The target is a bacterial VapC family toxin, the toxic half of a type II toxin-antitoxin system. The site in question is a mostly helical surface that mixes aromatic, aliphatic and charged side chains. The binder is a nanobody, numbered sequentially along its chain rather than by an antibody scheme.

The target's sequence is: MEYLVDTNLLFDYYRGNQSAKNYFDMLKEGKVKFSISVITESEIWYGIKDDAELLYWLALIDQVECINVDSKIARKAGDIFKKYGHYMGKTKKNDYRFMGDAFIAATAHVCDLKLLTANIKHFKQLESRDIIDCEAYSPDD

The starting nanobody is: QVQLVESGGGLVQPGRSLRLSCAASGYIDGFGFVAWYRQAPGKQRELVASIIFGDILNYADSVKGRFTISRDNGKNTVYLQMNSLKPEDTAVYYCNVALYEYWGQGTQVTVSS

In silico complex, binder last:
């Protein structure tokens, strides 16, 4: 199984969340593969506060595939956000948080990856329309 | 809900060794970040050594080649082996799990000068 993982799974892993640990154990055993979008990488860098946190994220990024946004993904993200942005919480045209979700969904769609997220609500309508495939994990243990 | 208790500190002469232990009362096997920090009087707490993903080891430049971080998951314990101790290593040493979330109370290491 090849997953596109979100920021929350990565944070939950270092916090010792058991559901996140189970997925990372499968990664270490070679049973699954993880990818992240460069959009997710951007969100991580925005939140880094010190060198210890930087070391953790650099080590984590070495364990996963980072997927750039090419023109194919960018065009799909635009289409998704135009048609479905309101399901992702869009209330204003330039809300960056919700455009980021459109890029995540577009990456999952274009790369045929299963989105692994604790925040299934934002992606539920896309899954019901066969745009993406999603899997939820428990974020709080 | 992880509680951490450091031990093994003390007063030692320069050039000697100490082994610090951090006993955990909760499950630590699955944490993506396990570390030792230290804080000298009047200074900021600094990272000394870390284990990332259970097997990626990092050390501060000032301790490379002298200190070794390890863990024993069967004993739920993290260790810091400190060799060739210098007066500059004098500090309170803290065990940390999950970056900022779980800390021990600290153990004093004093290298006689």
């Amino acid at each position: 199984m090849e997953y596109l993982v979100d920021t929350n799974l990565l944070f939950d892993y270092y916090r010792g969340n058991q559901s996140a640990k189970n997925y990372f154990d499968m990664l270490k055993e070679g049973k699954v593969k993880f990818s992240i979008s460069v959009i997710t990488e951007s969100e991580i860098w925005y939140g880094i506060k010190d060198d210890a946190e930087l070391l953790y994220w650099l080590a984590l990024i070495d364990q996963v595939e980072c997927i750039n946004v090419d023109s194919k993904i960018a065009r799909k993200a635009g289409d998704i956000f135009k048609k479905y942005g309101h399901y992702m919480g869009k209330t204003k045209k330039n809300d960056y948080r919700f455009m980021g979700d459109a890029f995540i969904a577009a990456t999952a769609h274009v790369c045929d990856l299963k989105l692994l997220t604790a925040n299934i609500k934002h992606f539920k309508q896309l899954e019901s329309r066969d745009i993406i495939d999603c899997e939820a994990y428990s974020p709080d243990d | 809900q992880v509680q951490l208790v450091e031990s093994g500190g003390g007063l030692v002469q320069p050039g000697r060794s100490l082994r610090l232990s951090c006993a955990a009362s909760g499950y630590i096997d699955g944490f993506g970040f396990v570390a030792w920090y230290r804080q000298a009087p009047g200074k900021q707490r600094e990272l000394v050594a870390s284990i990332i993903f259970g097997d990626i080891l990092n050390y501060a430049d000032s301790v490379k080649g002298r200190f070794t971080i390890s863990r024993d998951n069967g004993k739920n314990t993290v260790y810091l082996q400190m060799n060739s101790l210098k007066p500059e290593d004098t500090a309170v040493y803290y065990c940390n799990v999950a970056l900022y979330e779980y800390w021990g109370q600290g153990t004093q290491v004093t290298v006689s000068s």

Every structure and outcome here is computed, not measured. The starting design has no reliable modelled position on the target, and it serves as the current lead until a variant outranks it.

In the first trial, does phenylalanine in place of the binder's Ile52, in CDR2, give the target a stronger predicted partner? No, a weaker one. Neither version docks convincingly, so contacts cannot explain the difference. The edit is dropped.

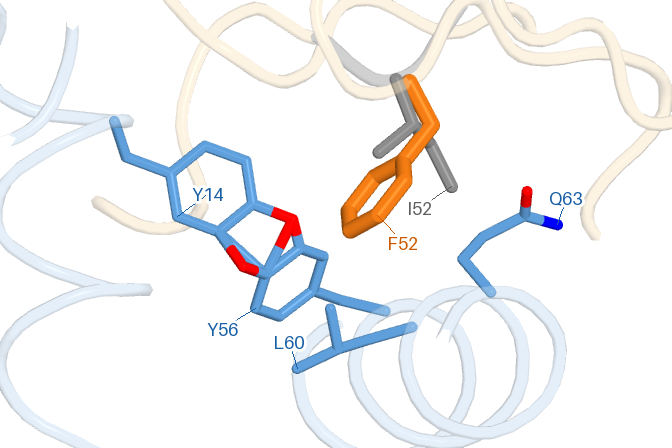
Phenylalanine (orange) in place of Ile52 (gray), with the old binder laid onto the new pose and target Tyr14, Tyr56, Leu60 and Gln63 in blue. Each close-up shows one of several predicted models, with close polar atoms joined by dashes; the description keeps to bonds found in a majority of the models.

Is leucine in place of the binder's Tyr27, in CDR1, expected to increase affinity? No; about the same affinity is expected. The edit trades an aromatic ring and its hydroxyl for a smaller aliphatic group, but the binder's placement remains uncertain. The starting design stays the current lead.

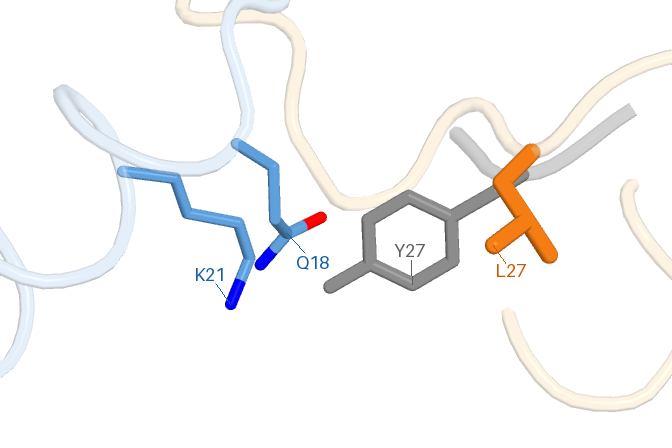
Leucine in place of Tyr27, with target Gln18 and Lys21.

With leucine in place of Phe53 in CDR2 and serine in place of Tyr100 in CDR3, is the binder predicted to be better, worse or tied? Better. A credible pose now appears. Leu53 nestles against the target's Tyr13, Tyr56, Ala59 and Leu60, a largely hydrophobic group well suited to leucine, and its backbone hydrogen-bonds to target Lys28. Ser100 makes no consistent contact, but losing the bulky tyrosine could still matter, so neither edit earns sole credit. Both are carried forward in the current lead.

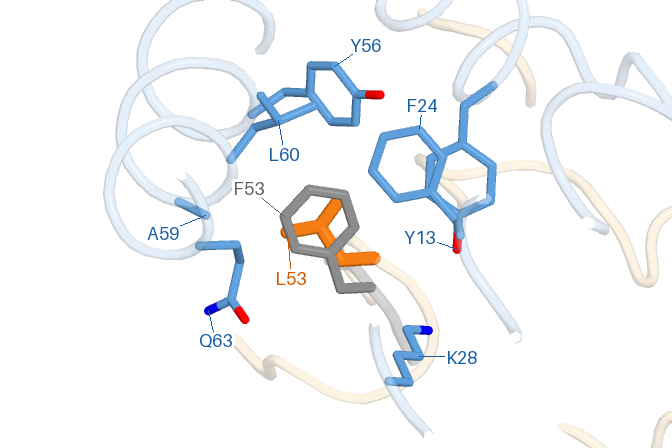
Leucine in place of Phe53, with target Tyr13, Phe24, Lys28, Tyr56, Ala59, Leu60 and Gln63.

Do glutamate in place of Gly30 in CDR1 and isoleucine in place of Gly54 in CDR2 make the binder a stronger predicted partner than the current lead? No, a weaker one. Gly30 grazes the target's Tyr13, Gly16 and Lys21, while Gly54 grazes its Tyr13 and Lys28. With both replaced, the pose becomes uncertain. Either new side chain might crowd the surface or strain its loop, and the trial cannot say which. Neither is kept.

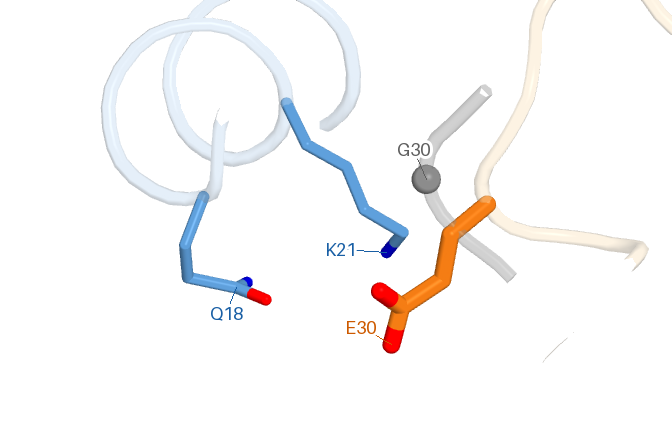
Glutamate in place of Gly30, with target Gln18 and Lys21.

Is glycine in place of the binder's Leu53 expected to raise affinity? No; a large decrease is expected. Glycine has no side chain to cover the target's Tyr13, Tyr56, Ala59 and Leu60, and the binder no longer docks reliably. This suggests that leucine's hydrophobic contact helps anchor CDR2, so it stays.

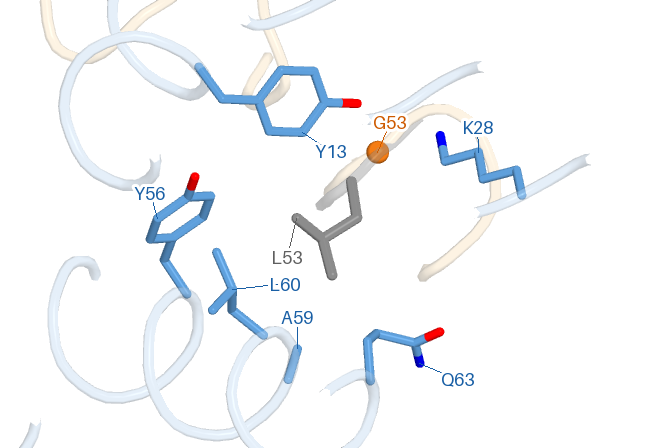
Glycine in place of Leu53, with the variant laid onto the earlier pose beside target Tyr13, Lys28, Tyr56, Ala59, Leu60 and Gln63.

How does methionine in place of the binder's Ile52 rank in the prediction: better, worse or tied? Far worse. Isoleucine rests against the target's Leu55 and Tyr56, whereas the methionine variant finds no settled position. Both residues are hydrophobic, so the likely issue is shape: isoleucine is compact and branched, methionine long and flexible. Ile52 is retained.

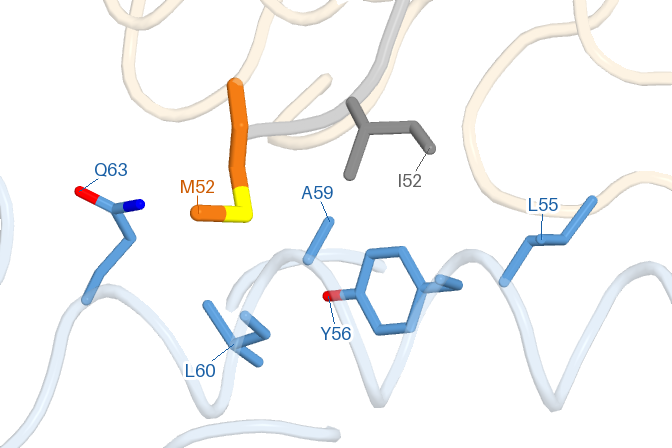
Methionine in place of Ile52, with target Leu55, Tyr56, Ala59, Leu60 and Gln63.

Would aspartate in place of Gly32 in CDR1, together with serine in place of Ala98 in CDR3, give the target a stronger modelled partner? No, a far weaker one. In the current lead, Gly32 forms a backbone-to-backbone hydrogen bond with target Tyr13, and Ala98 brushes target Tyr14 and Arg15. The variant loses its dependable pose. Burying a charge or a hydroxyl without a partner is costly, which may explain this, though the two edits cannot be separated. Both are discarded.

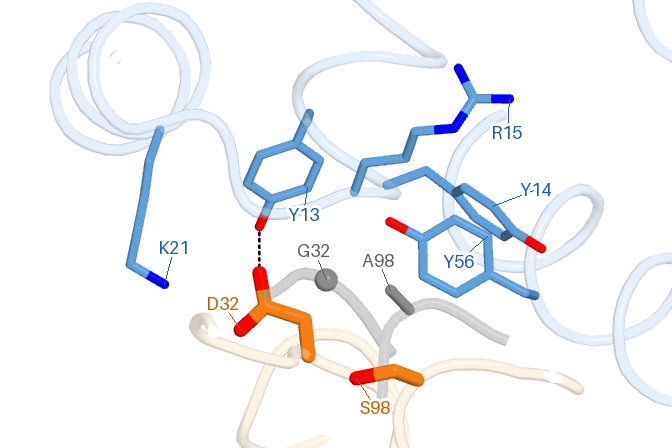
Aspartate in place of Gly32 and serine in place of Ala98, with target Tyr13, Tyr14, Arg15, Lys21 and Tyr56.

Is proline in place of the binder's Gly32 expected to increase affinity? Yes, a large increase is expected. Glycine's backbone hydrogen bond to target Tyr13 gives way to a proline ring seated among the target's Tyr13, Tyr14 and Tyr56. Proline stacks well against aromatic rings and stiffens a loop, and both effects probably help. The gain comes even though the binder's Leu99 loses contact with target Ala52. This variant becomes the current lead.

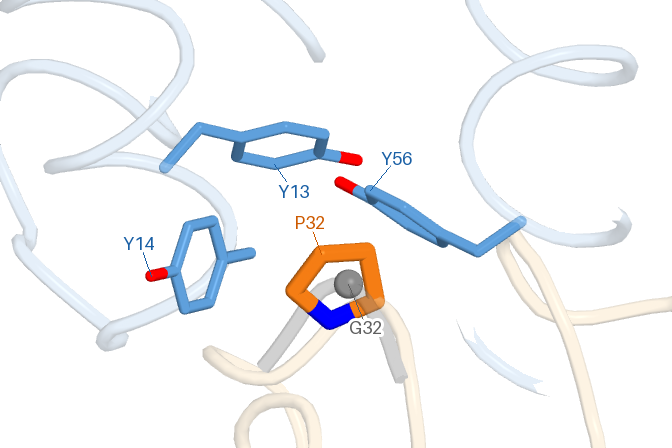
Proline in place of Gly32, with target Tyr13, Tyr14 and Tyr56.

Better, worse or tied: what is predicted for leucine in place of the binder's Phe31, in CDR1? Far worse. Phenylalanine lies against the target's Arg15 and Gly16, while leucine only skims Gly16. The binder also loses the salt bridges from Asp29 to target Lys21 and from Glu101 to target Arg15, along with Leu99's contact with target Tyr56. A flat ring suits an arginine and the exposed backbone of a glycine, and here it seems to steady the surrounding contacts too. Phe31 stays.

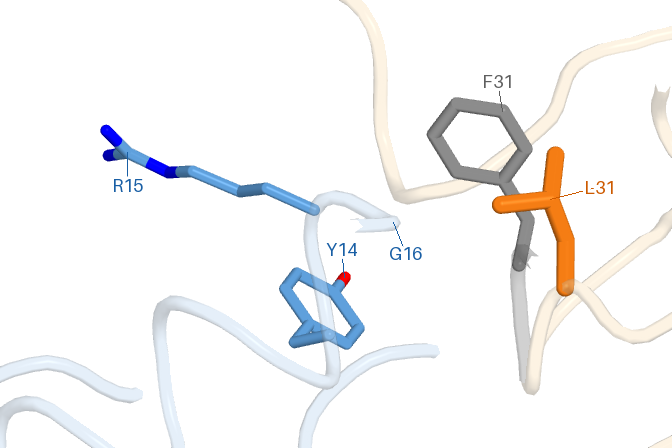
Leucine in place of Phe31, with target Tyr14, Arg15 and Gly16.

Does the binder become a stronger predicted partner with serine in place of Asp29 in CDR1 and glycine in place of Leu99 in CDR3? No, a weaker one. Asp29's salt bridge to target Lys21 dwindles to a light touch. Leu99 sits against the target's Tyr14, Glu53, Tyr56 and Trp57, but glycine merely grazes target Tyr14 and Arg15. The bridge from the binder's Glu101 to Arg15 also goes. Lost charge pairing and lost packing could each contribute, and neither edit is kept.

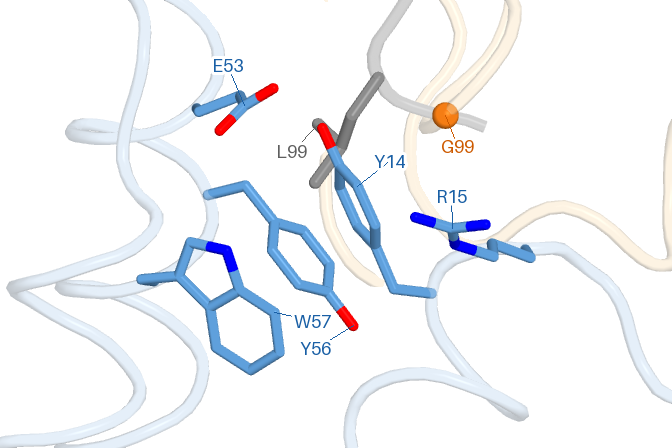
Glycine in place of Leu99, with target Tyr14, Arg15, Glu53, Tyr56 and Trp57.

Should glutamine in place of the binder's Phe31 be expected to raise affinity? No; a large decrease is expected. Glutamine could in principle form hydrogen bonds, but it makes no lasting contact where the ring covers target Arg15 and Gly16. The salt bridges from the binder's Asp29 and Glu101 vanish again. A flexible polar chain apparently replaces the ring no better than leucine does, and the current lead stands.

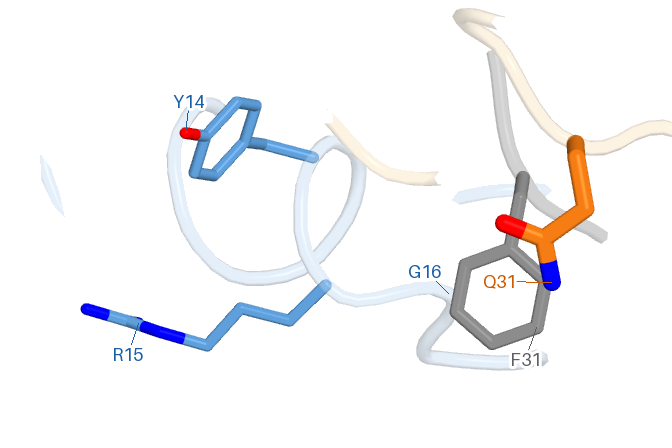
Glutamine in place of Phe31, with target Tyr14, Arg15 and Gly16.

Is the variant with asparagine in place of the binder's Gly30 predicted to be better, worse or tied? Better. Where glycine only brushes the target, asparagine lies against target Gly16 and Lys21 and hydrogen-bonds to Gln18 and to the backbone of Gly16. Its short, neutral amide can both donate and accept hydrogen bonds, which likely suits this polar edge. The position evidently has room for a side chain, although the earlier paired trial leaves glutamate's own effect unknown. Asn30 joins the current lead.

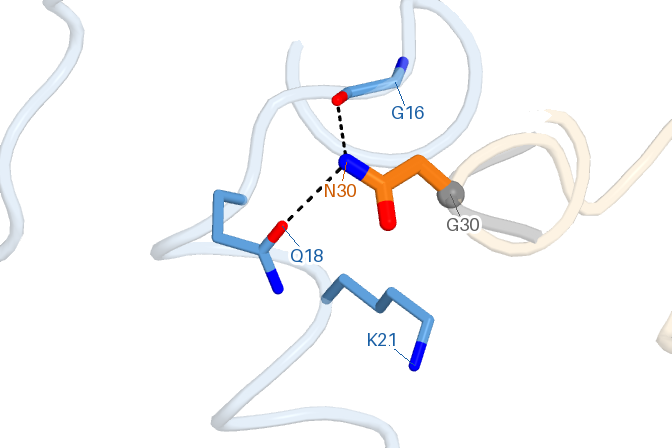
Asparagine in place of Gly30, with target Gly16, Gln18 and Lys21.

Does proline in place of the binder's Phe31 offer the target a stronger predicted partner? No, a weaker one. Proline keeps no regular contact where phenylalanine meets target Arg15 and Gly16. The binder's Tyr27 takes up contact with those residues and hydrogen-bonds to the backbone of target Tyr14. However, Asp29 loses its bridge to target Lys21, and Asn30 loses its hold on Gly16. The substitute aromatic contact seems to compensate only in part, so the edit is dropped.

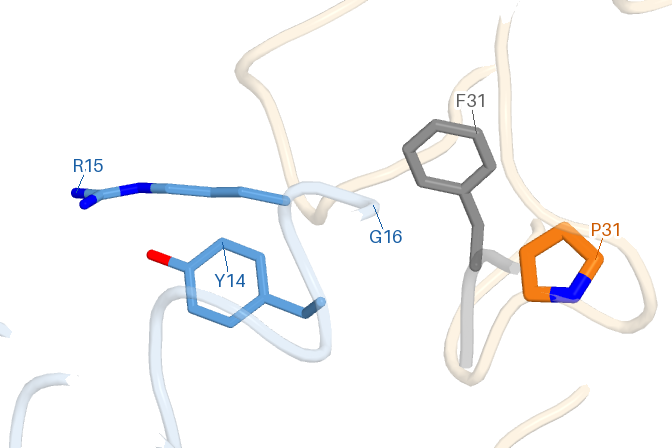
Proline in place of Phe31, with target Tyr14, Arg15 and Gly16.

Is an increase in affinity expected from glutamine in place of the binder's Asp29? No; a decrease is expected. Neutral glutamine only just reaches target Lys21, with which aspartate forms a salt bridge, and the binder's Glu101 loses its bridge to target Arg15. Serine gave the same contact losses in its paired trial, which suggests that the negative charge matters. Asp29 remains.

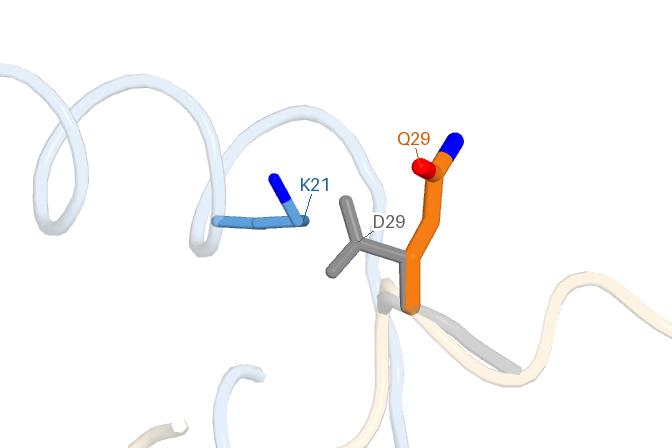
Glutamine in place of Asp29, with target Lys21.

Does valine in place of the binder's Pro32 come out better, worse or tied in the prediction? Far worse. Proline fits among the target's Tyr13, Tyr14 and Tyr56, but with valine the docking becomes unreliable. Valine is similar in size and also nonpolar, so proline's ring shape or backbone geometry is probably what counts. Even glycine supported a pose in an earlier design, hinting that valine's branch gets in the way. Pro32 is kept.

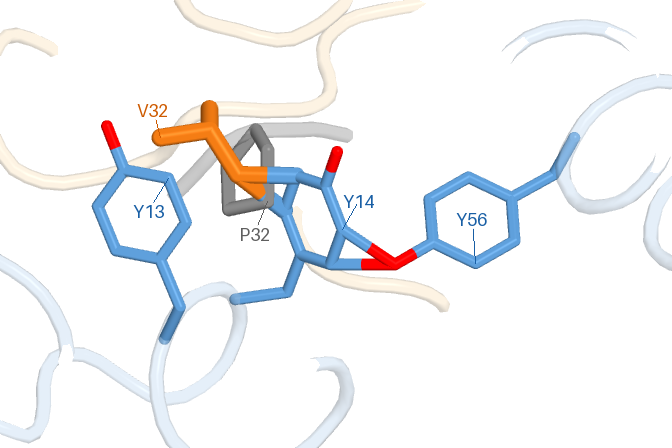
Valine in place of Pro32, with target Tyr13, Tyr14 and Tyr56.

Would tryptophan in place of the binder's Ile52 make a stronger modelled partner for the target? No, a far weaker one. Isoleucine's fit against target Leu55 and Tyr56 gives way to a binder that cannot be placed with confidence. Taken with phenylalanine and methionine, this suggests a snug space that disfavors longer or bulkier side chains. The current lead is unchanged.

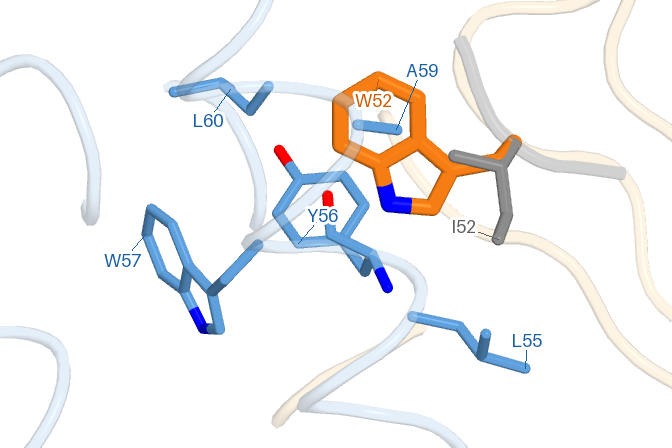
Tryptophan in place of Ile52, with the variant laid onto the earlier pose beside target Leu55, Tyr56, Trp57, Ala59 and Leu60.

Is arginine in place of the binder's Leu53 expected to improve affinity? No; a large decrease is expected. In the current lead, leucine rests on target Ala59 and Leu60, while the arginine variant has no trustworthy pose. A long, charged side chain is presumably a poor match for this nonpolar spot. Leu53 stays.

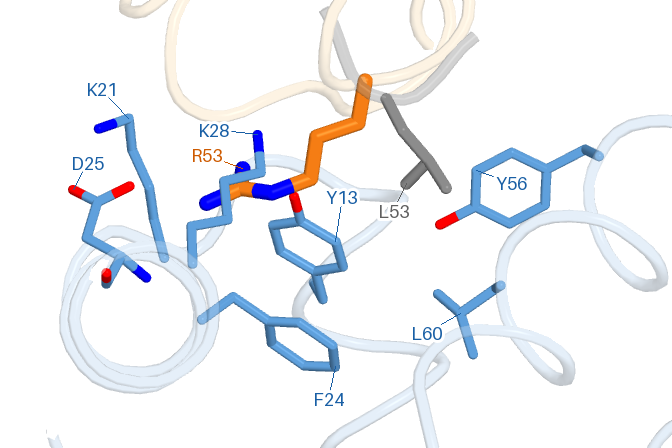
Arginine in place of Leu53, with the variant laid onto the earlier pose beside target Tyr13, Lys21, Phe24, Asp25, Lys28, Tyr56 and Leu60.

What is the predicted verdict on glutamine in place of the binder's Glu101, in CDR3: better, worse or tied? Worse. Glutamate forms a salt bridge with target Arg15, whereas glutamine makes only glancing contact. Because the two have nearly the same shape, the missing charge is the likely cause. The edit is not kept.

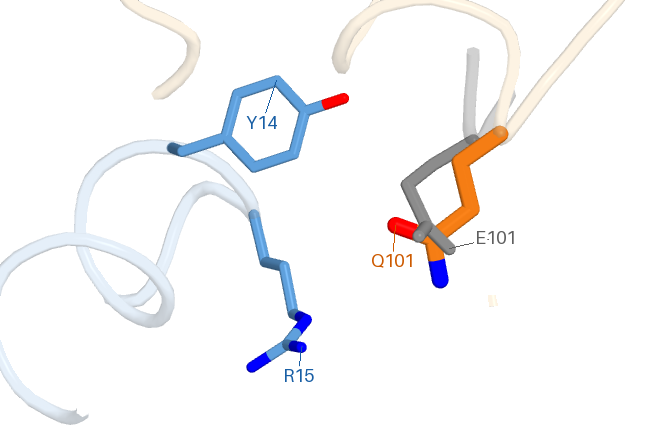
Glutamine in place of Glu101, with target Tyr14 and Arg15.

The best design overall carries asparagine in place of Gly30, proline in place of Gly32, leucine in place of Phe53 and serine in place of Tyr100. It is predicted to bind far better than the start, with a confidently modelled interface.

Its sequence is: QVQLVESGGGLVQPGRSLRLSCAASGYIDNFPFVAWYRQAPGKQRELVASIILGDILNYADSVKGRFTISRDNGKNTVYLQMNSLKPEDTAVYYCNVALSEYWGQGTQVTVSS

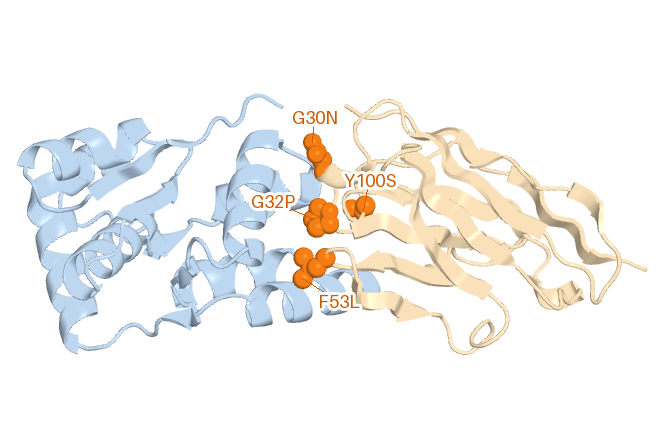
The whole final complex, with the target in pale blue, the binder in pale orange and the side chains that differ from the start as orange spheres.

For this target, the predictions favor a closely fitted nonpolar center. The binder's Pro32 sits among the target's Tyr13, Tyr14 and Tyr56, while the compact, branched Ile52 and Leu53 cover target Leu55, Tyr56, Ala59 and Leu60. The binder's Phe33, Ala98 and Leu99 add contacts with the target's tyrosines, and framework Leu47 meets target Ala52, though none of these was tested alone.

Along the polar edge, the predictions favor an aromatic ring at binder position 31 against target Arg15 and Gly16, and a short amide at 30 to hydrogen-bond with target Gly16 and Gln18. They also favor acidic side chains at binder positions 29 and 101, paired with target Lys21 and Arg15. They disfavor neutralizing either acid, removing the aromatic ring at 31, exchanging proline for valine at 32, putting longer or bulkier residues at 52, and leaving 53 bare or positively charged.